# Designing a minibinder for a ubiquitin-like domain

The target is a ubiquitin-like domain-containing protein from Nepetoideae.

Target sequence: MEGRATTSGKSRLDQPLQHKTVVAIKSQDGDTAYYRVEREKKIGVLLSIYCKGRNIKKSDVTFIHDGVRIQPTKTFIQLGIKDGDEIDAMVHQNGGGYLC

Starting minibinder: QPPNGVEDLKNNPAEAIGYLVEHRARENRGRVTLKSGRVVTVTDEDLDFLERRIARRMKRAPSSYSSAEIERIVDELYAEVLRRKRRRAQ

Folding the sequences together gives this model.
Amino acid sequence: MEGRATTSGKSRLDQPLQHKTVVAIKSQDGDTAYYRVEREKKIGVLLSIYCKGRNIKKSDVTFIHDGVRIQPTKTFIQLGIKDGDEIDAMVHQNGGGYLC
Amino acid sequence: QPPNGVEDLKNNPAEAIGYLVEHRARENRGRVTLKSGRVVTVTDEDLDFLERRIARRMKRAPSSYSSAEIERIVDELYAEVLRRKRRRAQ
């Protein structure tokens, strides 16, 4: 990051973010997890890591981006997911043990 | 060394805090509002200061943080910028 302090008059705030992509997964309880991802990877990898870290079955969770249910076989590029985007994680069905 | 190209940033709090500091400043065009309601104008020099401060602060910190702790630290870092600017103005 050092080279930017010595360059032209352009602020870092006026530049696009670098090549890394950070996405957030927001749970129903309001907790937010941040992940650095490779855009060309299938999103299913992230979803599996999220579920494993929370000890939740993938079949019990619906993931939504921009109001659309995520297909796990798509890449971040194919889904149009940009840096700073949020994914909603919705635990459903019997996961609500209080719903049965 | 993220497995499968995915890294949970709670296990890299310095990167998470650095990302949020930069992202928040960009979203607000450099004008960041603290919890106190005061506004600090963040420049490239301030971002350089924050990068060094994050590195120093994270040397002895726990290896992971909750989202709430990360957000609190980000606000505290901006408060440090505000104090630095006030000292230089006085």

All structures and changes in binding described here are computed predictions, unconfirmed by measurement.

## The binder's strand and helices

Problem 1. In the starting binder, our first reference, Asn4 touches target Val45 and Asp8 touches target Tyr35. Binder Arg26 contacts target Leu13 and Leu17 and hydrogen-bonds to the backbone of target Arg12 and Gln15. Tell me if combining p.Asn4Glu, p.Asp8Val and p.Arg26Gly compromises binding.

Solution. Yes, predicted binding is compromised, and the candidate cannot be placed reliably. Glycine removes a contacting side chain and may destabilize helix 1, though any of the replacements could be responsible.

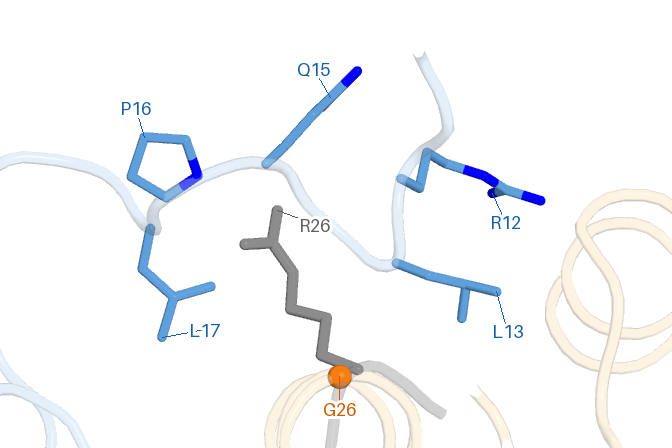
Binder p.Arg26Gly near target Arg12, Leu13, Gln15 and Leu17, with the old side chain gray, the new orange and target residues blue. Each close-up shows one of several predicted models, with close polar atoms joined by dashes; some don't hold up in repeat predictions, and the text doesn't count them.

Problem 2. Binder Asp8 rests against target Tyr35, and binder Leu47 against target Arg12 and Leu13. Does the p.Asp8Trp, p.Leu47Ser candidate hold the target more tightly?

Solution. Seemingly not; its predicted grip loosens greatly, and its position is uncertain. Tryptophan may crowd the strand, or serine may give up useful nonpolar contact.

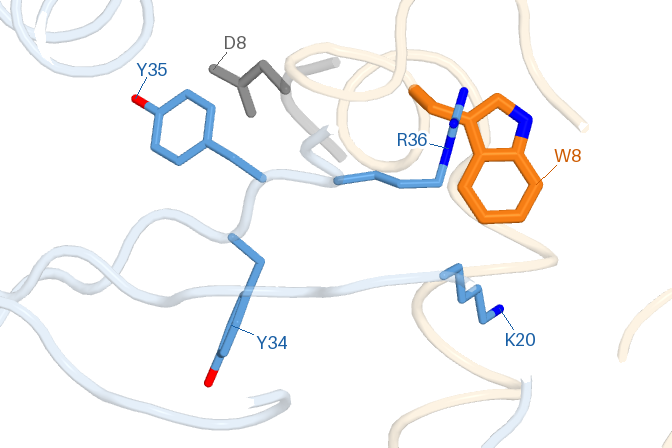
Binder p.Asp8Trp, overlaid on the reference pose, near target Tyr34, Tyr35 and Arg36.

Problem 3. In binder helix 1, Ala16 has no lasting contact, His23 grazes target Gly84, and Tyr19 touches target Val22 and Asp83 while hydrogen-bonding to the Gly84 backbone. Could p.Ala16Ile, p.Tyr19Phe and p.His23Lys give a tighter hold?

Solution. Yes, a tighter hold is predicted, and this becomes the reference. Ile16 reaches target Tyr34, Phe19 keeps its neighbors without the hydrogen bond, and Lys23 meets target Gly84. Binder Glu22 also gains a salt bridge to target Arg12. Added nonpolar contact plausibly helps, but the credit is shared.

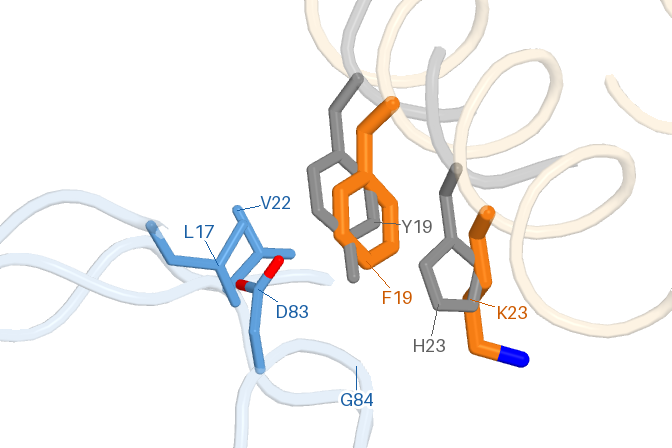
Binder p.Tyr19Phe and p.His23Lys near target Val22, Asp83 and Gly84.

## The paired strand and its neighbors

Problem 4. Binder Val6 nestles among target Tyr35, Val37, Leu46 and Ile49, while binder Lys10 brushes target Tyr34. Would p.Val6Glu with p.Lys10Ile hurt the grip?

Solution. Yes, predicted binding weakens sharply, with no dependable placement. Burying a carboxylate among those hydrophobic side chains is the likely cost.

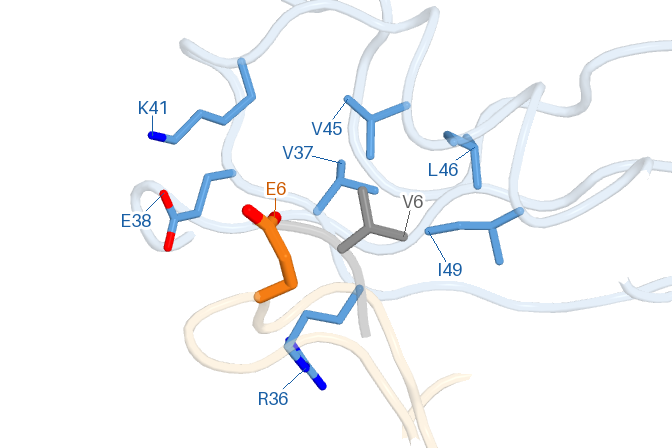
Binder p.Val6Glu, overlaid on the reference pose, near target Val37, Leu46 and Ile49.

Problem 5. Binder Gly5 and Glu7 form backbone hydrogen bonds with target Glu38 and Arg36, respectively. Binder Leu20 touches target Tyr34, and binder Arg26 now only skims target Arg12, Leu13 and Gln15. Tell me if combining p.Gly5Met, p.Glu7Asp, p.Leu20Ile and p.Arg26Tyr compromises binding.

Solution. Yes, severely in the prediction, which yields no trustworthy complex. Strand pairing may suffer, since glycine allows unusual backbone angles and aspartate favors strands poorly.

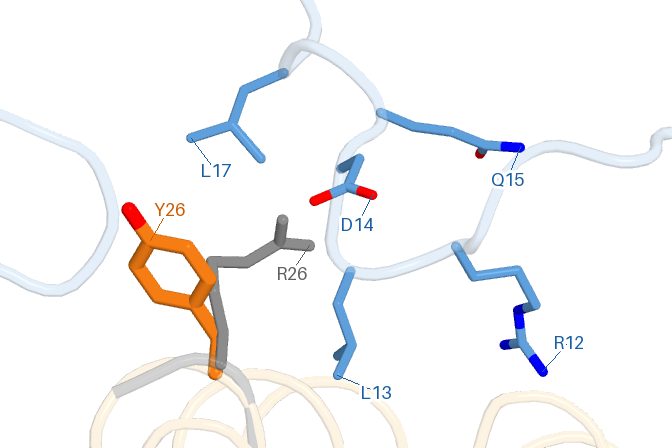
Binder p.Arg26Tyr, overlaid on the reference pose, near target Arg12, Leu13 and Gln15.

Problem 6. Binder Val6 occupies the hydrophobic patch around target Val37 and Leu46, and binder Lys23 touches target Gly84. Does the p.Val6Trp, p.Lys23Gln candidate hold on more tightly?

Solution. Seemingly not; its computed grip is far looser and its placement doubtful. Together with the glutamate result, this suggests that position 6 needs to be both nonpolar and compact.

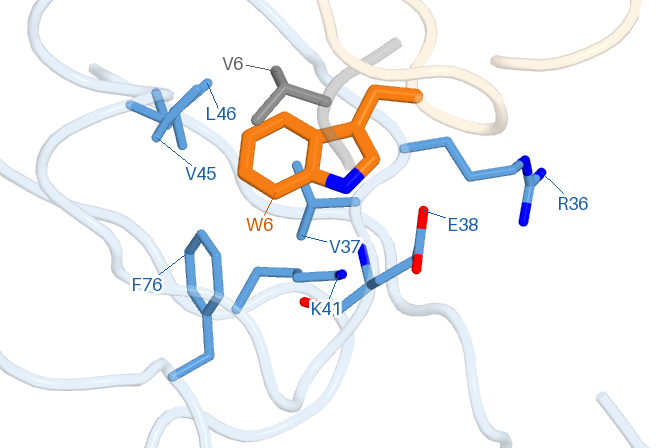
Binder p.Val6Trp near target Val37, Val45 and Leu46.

Problem 7. Binder Leu9 lies against target Val22, Tyr34, Tyr35 and Arg36, pairing its backbone with Tyr34. Binder Glu15 and Glu22 form salt bridges with target Arg36 and Arg12, respectively. Could p.Leu9Asp, p.Glu15Met and p.Glu22Tyr tighten the hold?

Solution. No, a much looser hold is predicted, without a reliable bound structure. Aspartate probably suits leucine's largely nonpolar site badly, and neither of the other new residues can form a salt bridge.

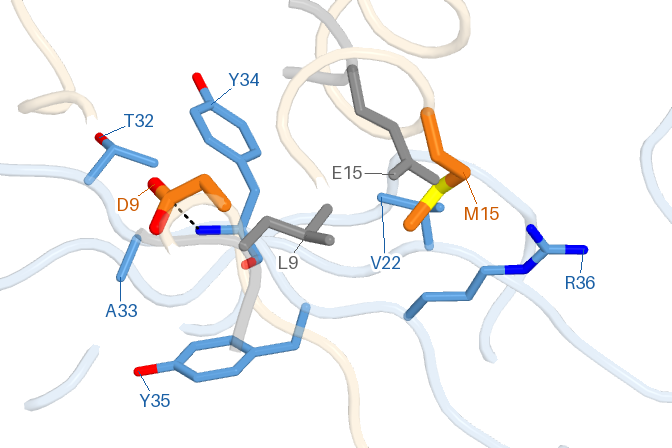
Binder p.Leu9Asp and p.Glu15Met near target Val22, Tyr34, Tyr35 and Arg36.

## Helices 1 and 2

Problem 8. Binder Phe19 touches target Val22, Asp83 and Gly84, and binder Leu47 touches target Arg12 and Leu13. Binder Asn4 lightly brushes target Lys41 and Val45, as binder Arg26 does target Arg12, Leu13 and Gln15. Would p.Asn4Tyr, p.Phe19Ile, p.Arg26Lys and p.Leu47Val hurt the grip?

Solution. Yes, they are expected to weaken it. Ile19 loses target Gly84, Val47 loses target Leu13, Tyr4 finds no lasting partner and Lys26 remains marginal. The smaller side chains at 19 and 47 probably cover less surface.

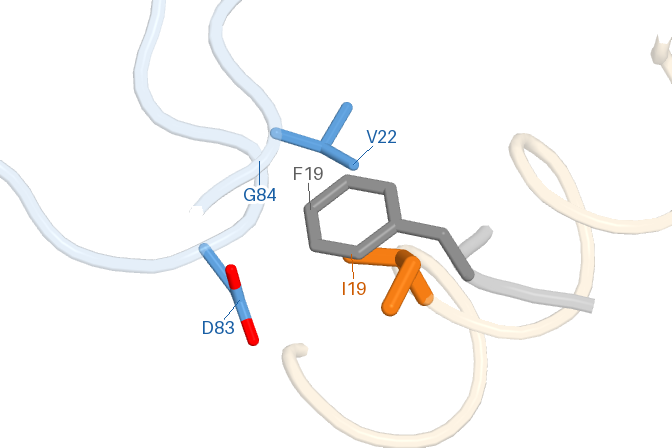
Binder p.Phe19Ile near target Val22, Asp83 and Gly84.

Problem 9. Binder Glu15 and Glu51 form salt bridges with target Arg36 and Arg12, respectively. Binder Phe19 sits by target Val22, Asp83 and Gly84, and binder Ala25 grazes target Leu13. Tell me if combining p.Glu15Arg, p.Phe19Tyr, p.Ala25Ser and p.Glu51Leu compromises binding.

Solution. Yes, predicted binding is compromised. Tyr19 regains its hydrogen bond, but Arg15 faces the like-charged target Arg36, and Ser25 and Leu51 make no lasting contact. Binder Glu22 and Asp44 also lose their links to target Arg12 and Ser11, respectively. Poorer charge matching may contribute.

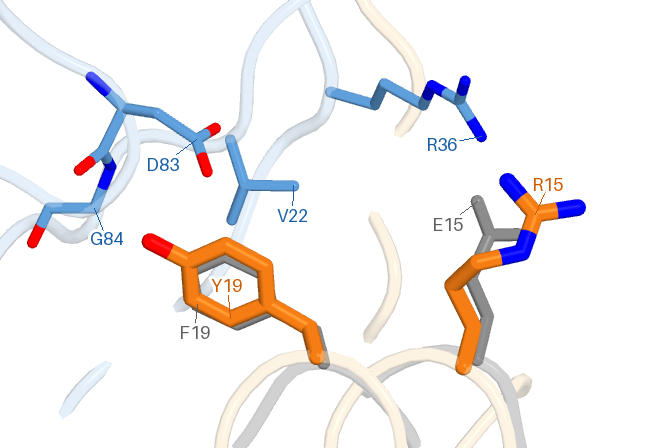
Binder p.Phe19Tyr and p.Glu15Arg near target Val22, Arg36, Asp83 and Gly84.

Problem 10. Binder Glu22, Asp48 and Glu51 all form salt bridges with target Arg12, which binder Arg26 skims. Does a candidate with p.Glu22Ala, p.Arg26His, p.Asp48Ser and p.Glu51Asn hold on more tightly?

Solution. Seemingly not; its predicted grip stays similar, and the reference stands. Ala22 touches target Leu13, the other new residues make no lasting contact, and binder Asp44 loses its hydrogen bonds. The salt bridges around target Arg12 may be worth little, perhaps because water competes for them.

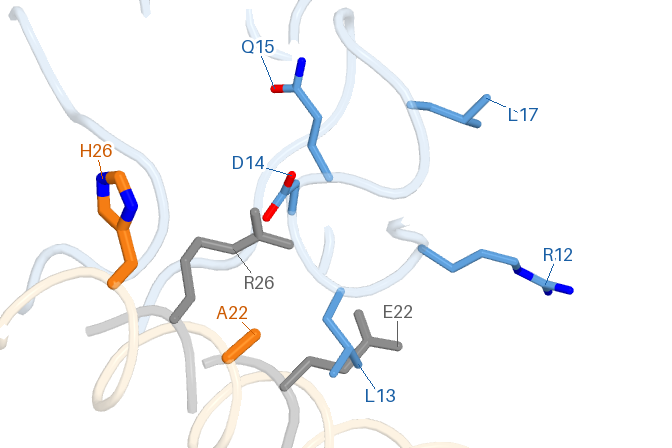
Binder p.Arg26His and p.Glu22Ala near target Arg12, Leu13 and Gln15.

Problem 11. Binder Glu7 pairs its backbone with target Arg36, and binder Arg26 skims target Arg12, Leu13 and Gln15. Binder Val21 and Arg60 have no regular target partners. Could p.Glu7Arg, p.Val21Leu, p.Arg26Ile and p.Arg60Gly tighten the hold?

Solution. Yes, a tighter hold is predicted, making this the reference. The binder shifts: Ile26 settles against target Leu13, Gln15 and Leu17, and Phe19 reaches target Leu17 and Lys20. Arg7 keeps the backbone bond and lies along target Arg36 despite their like charges. Leu21 and Gly60 remain out of contact. Better nonpolar packing is a plausible, unisolated cause.

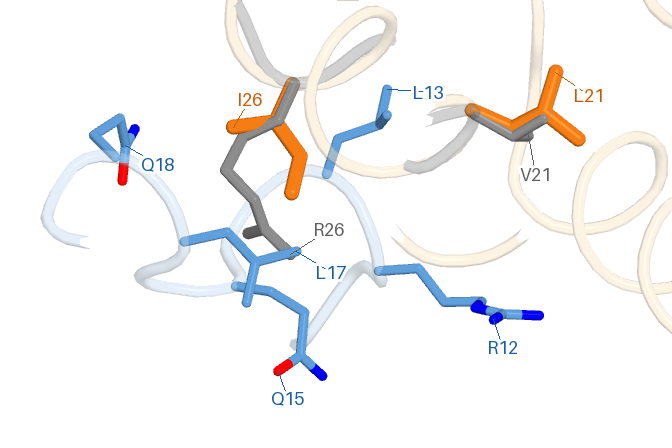
Binder p.Arg26Ile and p.Val21Leu near target Leu13, Gln15 and Leu17, with the earlier binder overlaid on the new pose.

Problem 12. Binder Phe19 now touches target Leu17, Lys20, Thr21, Val22 and Arg36. Binder Lys23 touches target Leu17, bonds to the target Lys20 backbone and forms a salt bridge with target Asp83. Would p.Phe19Arg with p.Lys23Arg hurt the grip?

Solution. Yes, predicted binding weakens greatly. Arg19 and Arg23 form salt bridges with target Asp83 and Asp85, respectively, but both lose target Leu17, as does binder Ile26. The new charge pairs apparently cannot repay the lost packing.

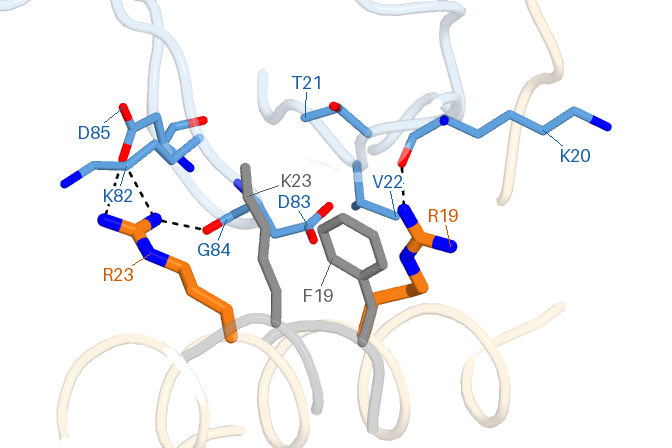
Binder p.Phe19Arg and p.Lys23Arg near target Lys20, Val22, Asp83 and Asp85.

Problem 13. Binder Asn4 touches target Val45 and Ile49, and binder Phe19 lies between target Leu17 and Arg36. Binder Lys23 and Glu51 form salt bridges with target Asp83 and Arg12, respectively. Tell me if combining p.Asn4His, p.Phe19Tyr, p.Lys23Arg and p.Glu51Lys compromises binding.

Solution. Yes, predicted binding is compromised, and the binder moves. Tyr19 and Arg23 hydrogen-bond to target Asp83 and Gly84, but the salt bridge at 23 disappears. His4 loses target Ile49, and Lys51 puts positive charge beside target Arg12. The added hydrogen bonds seem insufficient compensation.

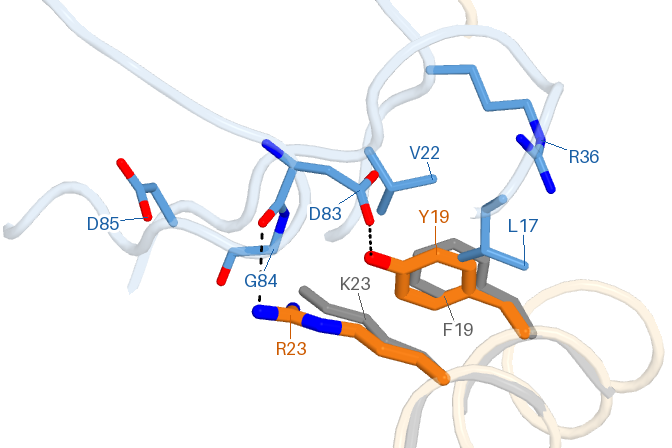
Binder p.Phe19Tyr and p.Lys23Arg near target Leu17, Asp83 and Gly84, with the earlier binder overlaid on the new pose.

## The loop after the strand

Problem 14. Binder Leu9 fits against target Tyr34, Tyr35 and Arg36, while binder Asp44 hydrogen-bonds to target Ser11 and the Arg12 backbone. Does the p.Leu9Phe, p.Asp44Thr candidate hold on more tightly?

Solution. Seemingly not; the predicted grip loosens drastically, leaving the arrangement unresolved. Asp44's bonds proved expendable in Problem 10, so suspicion falls on an ill-fitting ring at position 9.

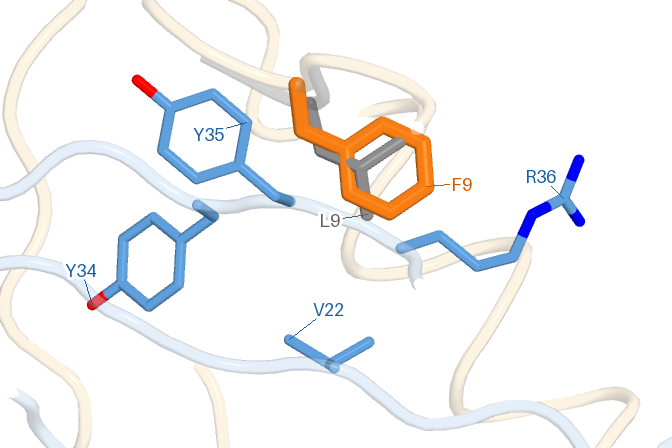
Binder p.Leu9Phe near target Val22, Tyr34, Tyr35 and Arg36.

Problem 15. Binder Arg7, Asp8 and Leu9 run alongside target Tyr34 to Arg36, and binder Lys23 pairs with target Asp83. Could p.Arg7Lys, p.Asp8Arg, p.Leu9Ser and p.Lys23Tyr tighten the hold?

Solution. No, the computed hold is far looser, with no credible placement. Serine may leave leucine's site underfilled, and tyrosine cannot preserve the salt bridge.

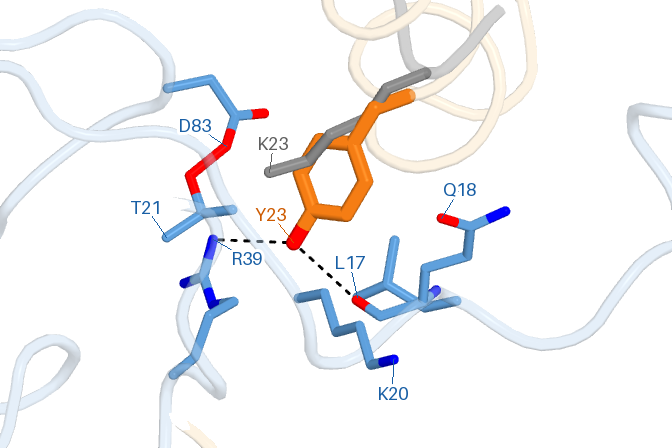
Binder p.Lys23Tyr near target Leu17, Lys20 and Asp83.

Problem 16. Binder Leu9, Glu15 and Phe19 all meet target Arg36, Glu15 through a salt bridge. Binder Glu22 pairs with target Arg12 and touches target Leu17. Would p.Leu9Met, p.Glu15Val, p.Phe19Leu and p.Glu22Trp hurt the grip?

Solution. Yes, predicted binding falls steeply, and no convincing complex emerges. All the new residues are hydrophobic, so shape may matter as much as greasiness, though the cause cannot be singled out.

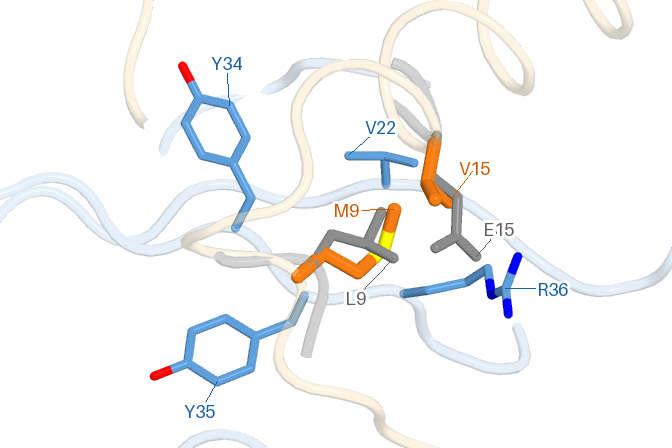
Binder p.Leu9Met and p.Glu15Val near target Val22, Tyr34 and Arg36.

## Helices 1 and 3

Problem 17. Neither Glu71 nor Tyr78, in binder helix 3, touches the target consistently. Tell me if p.Glu71Met with p.Tyr78Phe compromises binding.

Solution. It doesn't; predicted binding strengthens, and this becomes the reference. Met71 rests against target Asp83 and Gly84, while Phe78 stays out of contact. Binder Leu9 and Leu20 also pick up target Val22. Methionine probably suits this acidic loop better than glutamate, although Phe78 could help indirectly.

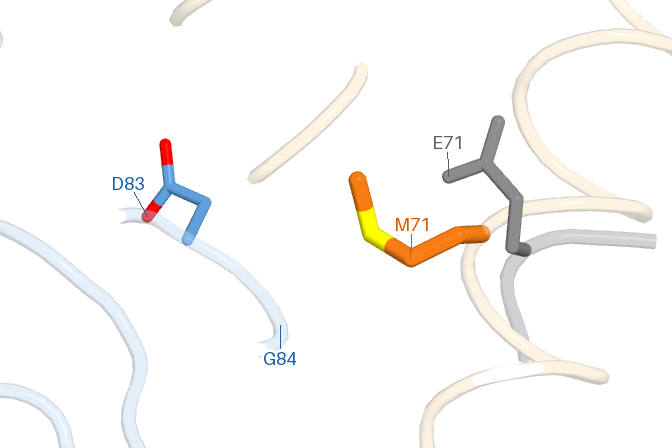
Binder p.Glu71Met near target Asp83 and Gly84.

Problem 18. Binder Phe19 touches target Leu17, Lys20, Val22 and Arg36, and binder Leu20 touches target Val22 and Asp83. Does the p.Phe19Tyr, p.Leu20Tyr candidate hold on more tightly?

Solution. Seemingly not; its predicted grip loosens greatly. Tyr19 bonds to the target Gly84 backbone but loses target Lys20 and Arg36, while Tyr20 trades its partners for target Tyr34. The larger, more polar side chains probably disturb the fit around target Val22.

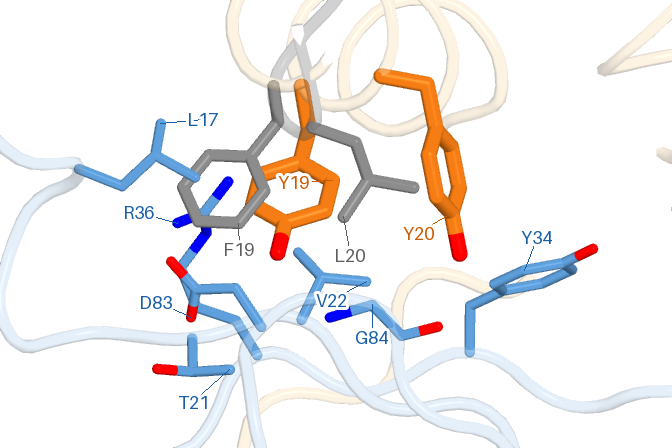
Binder p.Phe19Tyr and p.Leu20Tyr near target Leu17, Val22, Tyr34 and Gly84.

Problem 19. Binder Arg7 and Phe19 contact target Arg36, with Phe19 also covering target Leu17 and Val22. Binder Ile70 rests on target Tyr34, which binder Asn11 grazes. Could p.Arg7Gly, p.Asn11Leu, p.Phe19Gln and p.Ile70Val tighten the hold?

Solution. No, a far looser hold is predicted, and the binder's position is unclear. Glycine may loosen the strand, while glutamine and valine offer less nonpolar surface.

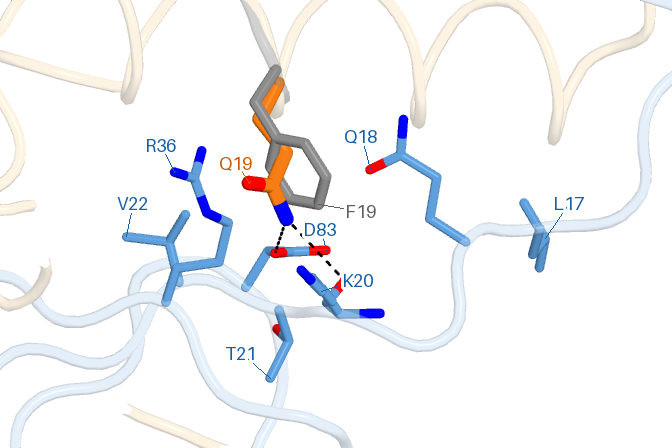
Binder p.Phe19Gln near target Leu17, Lys20, Val22 and Arg36.

## What this target wants

The best design is the candidate from Problem 17, with a confidently modelled interface and far better predicted binding than the start. It carries p.Glu7Arg, p.Ala16Ile, p.Tyr19Phe, p.Val21Leu, p.His23Lys, p.Arg26Ile, p.Arg60Gly, p.Glu71Met and p.Tyr78Phe.

Final sequence: QPPNGVRDLKNNPAEIIGFLLEKRAIENRGRVTLKSGRVVTVTDEDLDFLERRIARRMKGAPSSYSSAEIMRIVDELFAEVLRRKRRRAQ

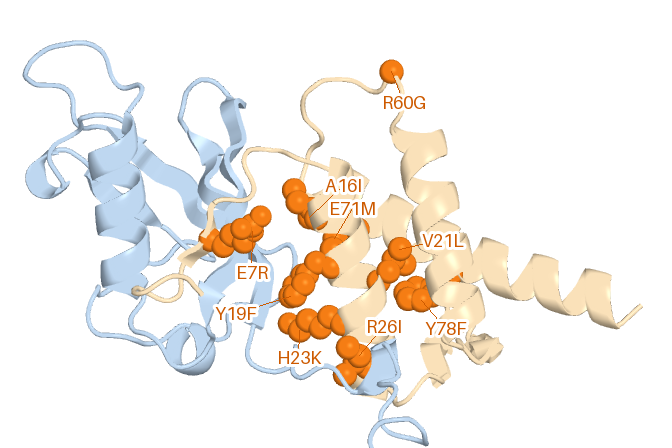
The final complex, with the target pale blue, the binder pale orange and side chains that differ from the start as orange spheres.

The predictions favor a binder whose residues 5, 7 and 9 pair their backbones with target Glu38, Arg36 and Tyr34. Compact Val6 should fill the patch around target Val37, Leu46 and Ile49, with Leu9 beside target Val22 and Tyr34.

They also favor nonpolar helix faces: binder Phe19 across target Leu17 and Val22, Leu20 on target Val22, Ile26 by target Leu13 and Leu17, Ile16 and Ile70 on target Tyr34, and Met71 by target Asp83 and Gly84. Binder Lys23 complements target Asp83, whereas the salt bridges to target Arg12 appear dispensable.

Because replacements always came in groups, each preference is an inference. The predictions argue against charged or aromatic residues at binder positions 6 and 9, and against giving up Phe19's packing for an extra hydrogen bond or salt bridge.